# Reading substitutions in a minibinder against acylphosphatase

The target is an acylphosphatase from Bifidobacterium: MDEAYERMASEHEARKHREEDKHMVRRHIVVTGLVQGVGFRYFAVMKARDLGVAGWVCNRFDGSVEAEVQGDEDAVHAFICALRQGPRWARVRDVQVEDMALTDETHGDFRVRG

The starting binder is a helical miniprotein of 67 residues: MSENEEVYAKKVIELLKYVKEEKDEQLYKDLLYITLEEVVYNGALPKKLYNILLTIVKRYDKEQRQQ

Here is the predicted structure of the unmutated complex.
């Protein structure tokens, strides 16, 4: 009884770990609205640190905020939801999200770019 | 720091102190975060920073009067 169960449980755990590895994603994000001069980049860095995601954020010349984020799919989703809300003085109009290929960026390494 | 920069640096400090003491502690914290972002990530000079912060304070005042 227990040997078959333990084998099945062990295989279930291994499958679960492989599925967790397969849930790593990278996304490109553009946030439009009243989103510069309101602490948006610092907000993004703090959220990224809290969620353990990697990537970068910057201000575009057109007034939008651009980011790339990589990490666990659930953490990346939470990060994007946070950007849709933004800091208090932001007025987010739209958040455009596109899938990207993974990169070598290390866990939790999120910075303001350029 | 130029004399113009020193004048506006003083204006920033006075605005932040005024907000902390006379308006709203949460607004003060919001302005501190905006200050850190603009100085650290943009290298904002004091005049630009002052104008950014003043814009937020004016928006706060307008919202308070509309409630």
């Amino acid at each position: 009884m227990d040997e078959a169960y333990e084998r099945m449980a062990s295989e279930h755990e291994a499958r679960k770990h492989r599925e967790e590895d397969k849930h790593m994603v990278r996304r490109h994000i553009v946030v439009t609205g009243l989103v510069q001069g309101v602490g948006f980049r610092y907000f993004a860095v703090m959220k990224a640190r809290d969620l353990g995601v990697a990537g970068w954020v910057c201000n575009r010349f057109d007034g939008s905020v651009e980011a790339e984020v990589q990490g666990d799919e659930d953490a990346v989703h939470a990060f994007i939801c946070a950007l849709r809300q933004g800091p208090r003085w932001a007025r987010v109009r739209d958040v455009q999200v596109e899938d990207m290929a993974l990169t070598d960026e290390t866990h939790g390494d999120f910075r303001v770019r350029g | 720091m130029s004399e113009n920069e020193e004048v506006y640096a003083k204006k920033v400090i006075e605005l932040l102190k005024y907000v902390k003491e006379e308006k709203d502690e949460q607004l003060y914290k919001d302005l501190l975060y905006i200050t850190l972002e603009e100085v650290v990530y943009n290298g904002a000079l004091p005049k630009k920073l002052y104008n950014i912060l003043l814009t937020i304070v004016k928006r706060y005042d307008k919202e308070q009067r509309q409630q």

The site has two parts. In one, the target's G37–G39 loop leads into a helix carrying F40, R41 and Y42, which faces binder helix 2. In the other, a target loop presents R88, W89 and R91 to binder helices 2 and 3.

All structures and outcomes here are computed predictions, not measurements. Each design makes one substitution in the parent, meaning the best design so far, and is compared with it.

## 1. D30F

Were the binder to take on D30F, the predicted result would be a loss of binding. In the parent, D30 on helix 2 forms a salt bridge with target R88, and both hydrogen-bonds to and rests against target W89. Phenylalanine can make neither polar contact, which may explain the loss, though the variant has no reliable pose. D30 stays.

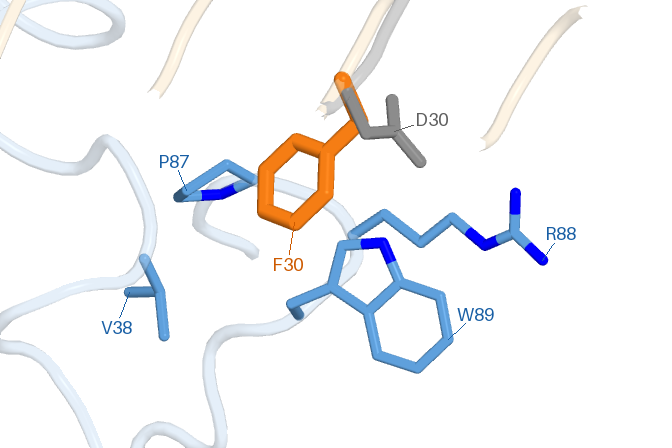
D30F laid onto the parent's pose, with the old side chain gray, the new one orange, and target V38, P87, R88 and W89 blue. In every panel, a dashed line is a polar contact in that particular model; the description keeps to bonds found in a majority of the models.

## 2. D30A

D30A: a worse binder, by prediction. Again the binder cannot be placed with confidence. Since small alanine fails as well as bulky phenylalanine, crowding alone is an unlikely cause. Both remove the carboxylate that engages target R88 and W89. The parent is unchanged.

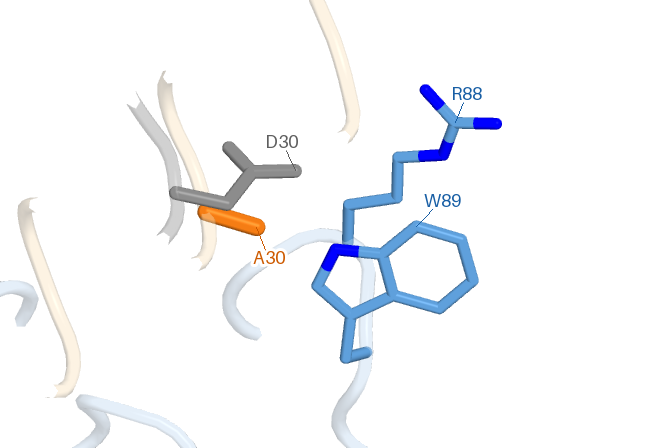
D30A beside target R88 and W89.

## 3. E37D

If the binder undergoes E37D, its complex with the target is predicted to form far more readily. E37, on helix 2, hydrogen-bonds to the target backbone from G39 through Y42 and pairs with the charge of target R41. Aspartate keeps that salt bridge, the packing against G39 and R41, and the backbone bonds to R41 and Y42, while adding packing against Y42.

Carboxylates suit the exposed backbone amides at the start of a helix. The shorter side chain plausibly fits this spot more snugly, with less flexibility to lose. E37D is carried forward.

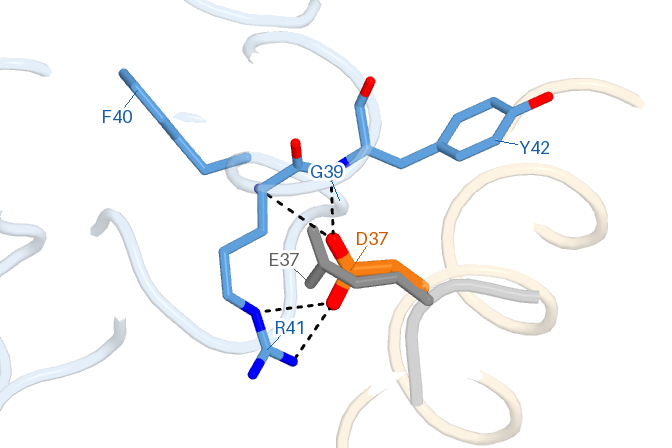
E37D with target G39, F40, R41 and Y42.

## 4. I52Q

Given I52Q, the variant is expected to fall short of the parent in binding the target. I52 on helix 3 lies against target G37, which glutamine only grazes. Elsewhere, binder L36 gains contact with target Y42, and binder D37 trades its backbone bond to target Y42 for bonds to G39 and F40. A nonpolar side chain probably covers the glycine loop better, and I52 stays.

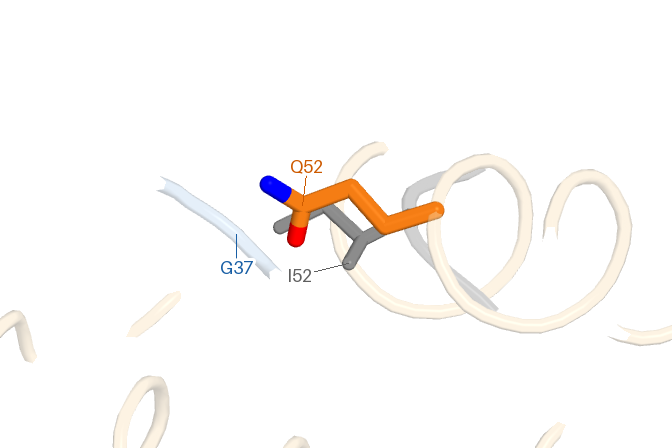
I52Q next to target G37.

## 5. R59I

With R59I, predicted affinity for the target worsens sharply. R59 on helix 3 leans on target W89 and hydrogen-bonds to its backbone, although it sits near the like charge of target R91. Isoleucine removes that repulsion but cannot donate the hydrogen bond. This is apparently a poor trade, but there is no dependable pose to confirm why. R59 is kept.

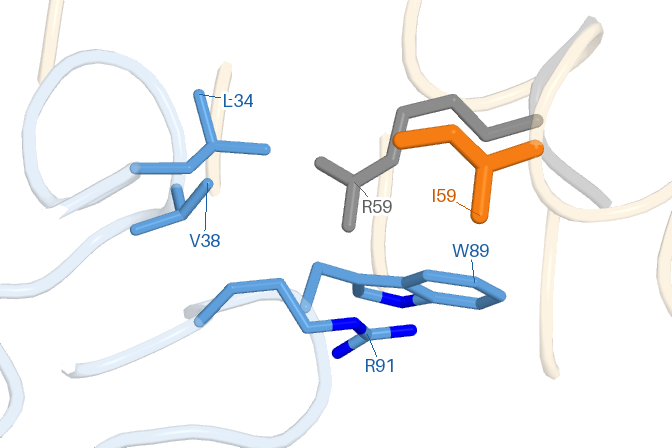
R59I among target L34, V38, W89 and R91.

## 6. D30Y

Were the binder to take on D30Y, the expected result would be a large loss of binding. Tyrosine can hydrogen-bond, but it lacks the charge with which D30 meets target R88, and the variant's placement is uncertain. Together with phenylalanine and alanine, it suggests that this position needs its acid. The parent stands.

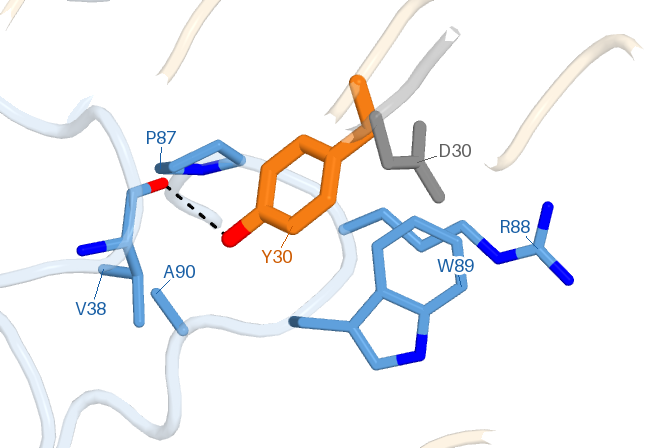
D30Y with target V38, P87, R88, W89 and A90.

## 7. L36Y

L36Y: a better predicted binder. Leucine at this helix 2 position only brushes target Y42, whereas tyrosine packs against it. The larger aromatic side chain seems to turn a marginal contact into a useful one. L36Y joins E37D in the parent.

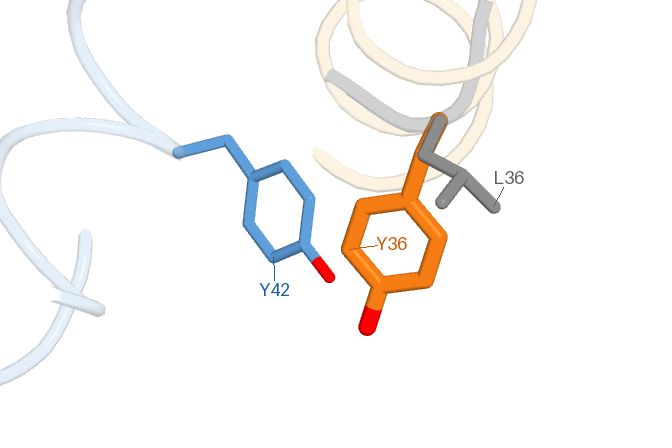
L36Y beside target Y42.

## 8. N42D

If the binder undergoes N42D, the complex is expected to form more readily. Binder N42, on helix 2, hydrogen-bonds to target R41. Aspartate has nearly the same shape but forms a salt bridge, so charge is the likely source of the gain. Binder D37, E38 and D42 now all pair with this arginine, and N42D is carried forward.

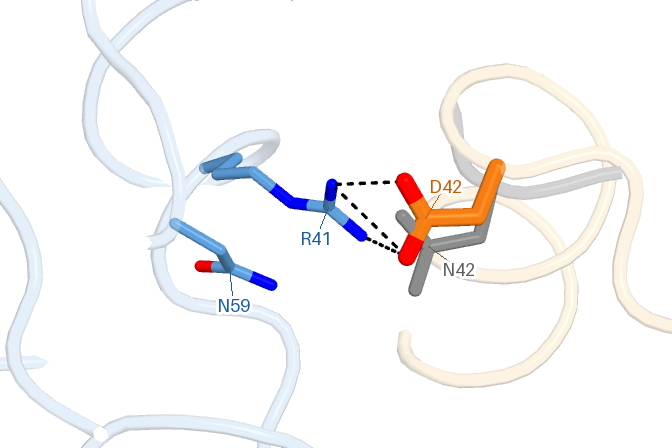
N42D with target R41 and N59.

## 9. D37V

Given D37V, the variant is expected to bind far more weakly than the parent. Valine still touches target Y42 but gives up D37's backbone hydrogen bonds, its salt bridge with target R41, and its packing against G39 and R41. Binder Y33 also loses contact with target G39 and F43. Nonpolar contact appears unable to replace the carboxylate, and D37 stays.

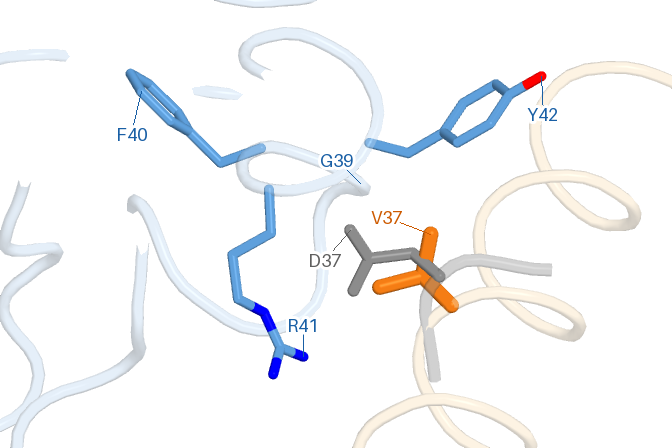
D37V with target G39, F40, R41 and Y42.

## 10. L27P

With L27P, modelled affinity drops steeply. L27 on helix 2 is one of the side chains surrounding target W89. Proline offers less reach and lacks the amide hydrogen used in helical bonding, so it may disturb both the contact and the helix. Without a trustworthy pose, these causes cannot be separated. L27 is kept.

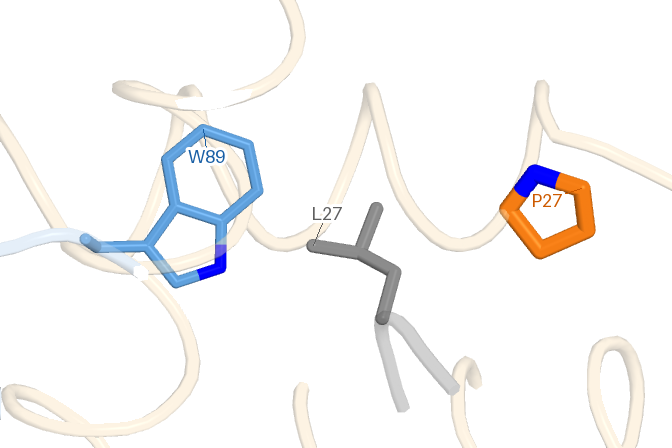
L27P laid onto the parent's pose, beside target W89.

## 11. I34T

Were the binder to take on I34T, predicted binding would be much weaker. Binder I34, on helix 2, sits against target V38. The smaller, more polar threonine only skims target G37, V38, G39 and W89. Binder D37 gains a bond to the backbone of target F40, but this apparently cannot offset the lost hydrophobic fit. I34 stays.

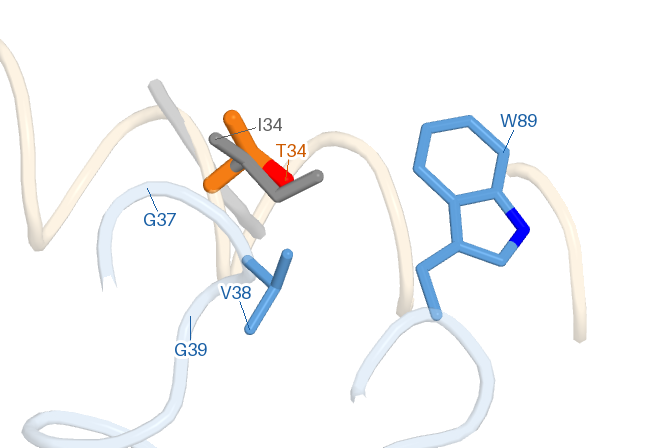
I34T among target G37, V38, G39 and W89.

## 12. Y41I

Y41I: a far worse binder, as modelled. Binder Y41, on helix 2, spans target R41, Y42 and V112, while isoleucine reaches only V112. Binder D37 again picks up the backbone of target F40 without rescuing the design. The breadth of the ring probably matters more than hydrophobicity alone, and the parent keeps Y41.

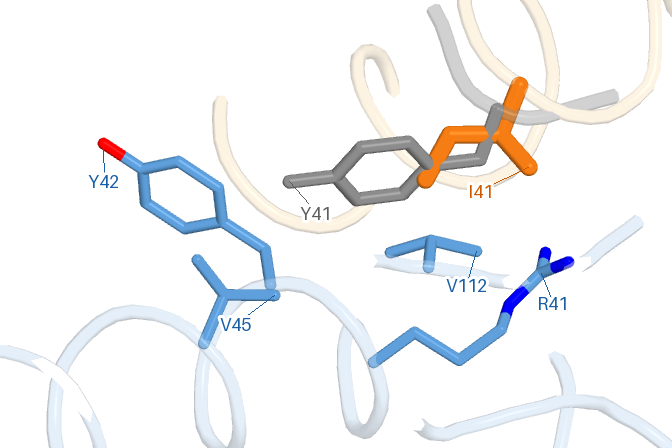
Y41I with target R41, Y42, V45 and V112.

## 13. Y60W

If the binder undergoes Y60W, the complex is predicted to form about as readily as before. Either ring at this helix 3 position rests on target W89, and the larger one finds no additional partner. With no clear gain, Y60 remains.

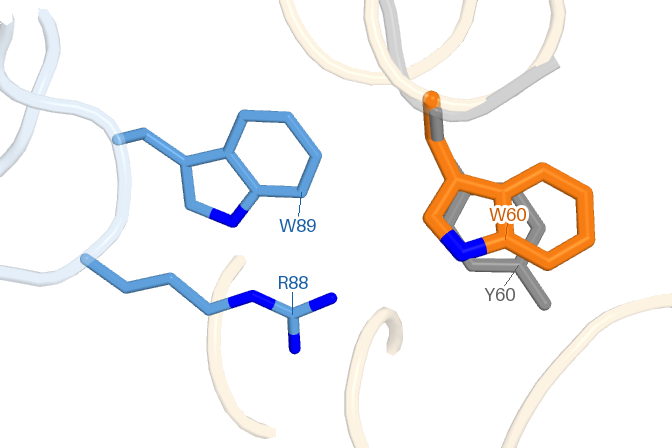
Y60W beside target R88 and W89.

## 14. I13V

Given I13V, the variant is expected to roughly equal the parent in binding. The position lies on helix 1, where neither residue makes a consistent contact with the target. Trimming one carbon away from the interface seems to be tolerated, but the substitution is not carried forward.

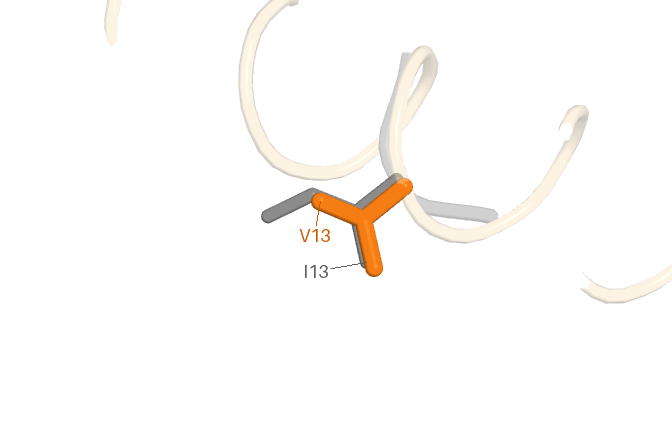
I13V, with no target residue close enough to be drawn.

## 15. R59W

With R59W, computed affinity is greatly reduced. Tryptophan keeps contact with target W89, adds contact with target L34 and removes the like charge near target R91, yet it loses the hydrogen bond to the W89 backbone. Isoleucine cannot make that bond either, so its absence is a plausible common cause of both losses. R59 stays.

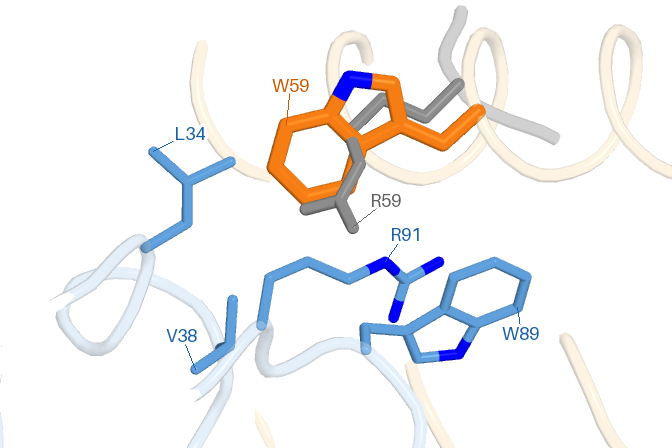
R59W among target L34, V38, W89 and R91.

## 16. Y33V

Were the binder to take on Y33V, predicted binding would be about the same. In the parent, Y33 on helix 2 touches target G39, Y42 and F43, while valine retains only Y42. The contacts alone do not explain why this costs so little, though those with G39 and F43 may simply be weak. The parent keeps Y33.

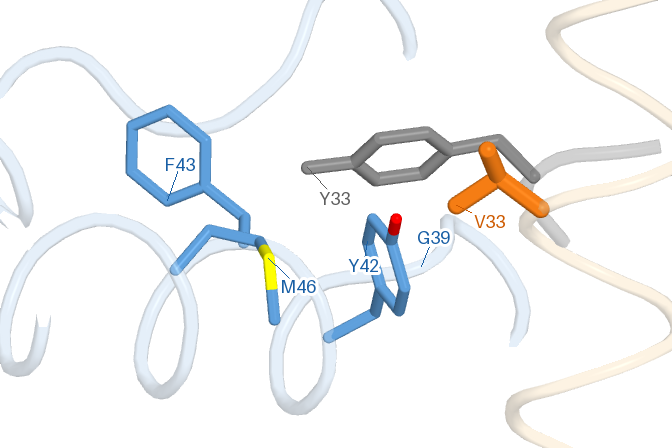
Y33V with target G39, Y42, F43 and M46.

## What this target wants from a binder

The best design is design 8, which carries L36Y + E37D + N42D and is predicted to bind far better than the starting binder, with a confidently modelled interface.

Its sequence is: MSENEEVYAKKVIELLKYVKEEKDEQLYKDLLYITYDEVVYDGALPKKLYNILLTIVKRYDKEQRQQ

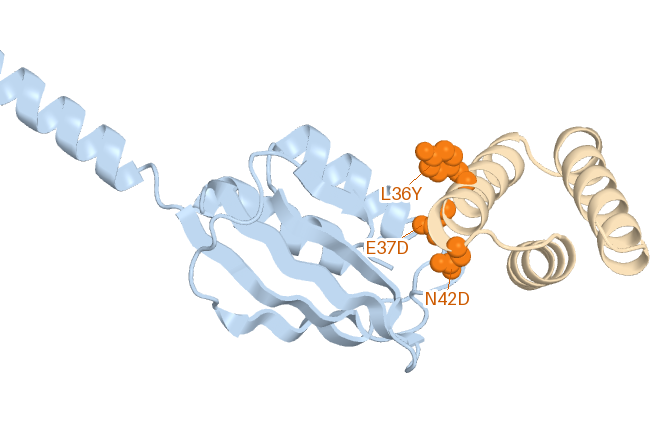
The whole final complex, with the target pale blue, the binder pale orange, and the side chains from L36Y + E37D + N42D as orange spheres.

Around target R41 and the start of its helix, the predictions favor short acids. Aspartate at binder position 37 engages both backbone and arginine, and does far better than glutamate or valine. Another aspartate at binder position 42 adds a salt bridge. Nearby, they favor tyrosines at binder positions 36 and 41 against target Y42, and isoleucines at binder positions 34 and 52 against target V38 and G37.

Around target W89, they favor packing combined with specific polar bonds. Binder L27 supplies nonpolar contact, D30 links to target R88 and W89, and R59 reaches the W89 backbone. There is more latitude at binder position 60, which accepts tryptophan, and at 33 and 13, which accept valine.

The changes to avoid in the binder, by these predictions, are replacing the charged side chains at 30, 37 or 59 with aliphatic or aromatic ones, putting polar residues at 34 or 52, removing the ring at 41, and placing proline at 27.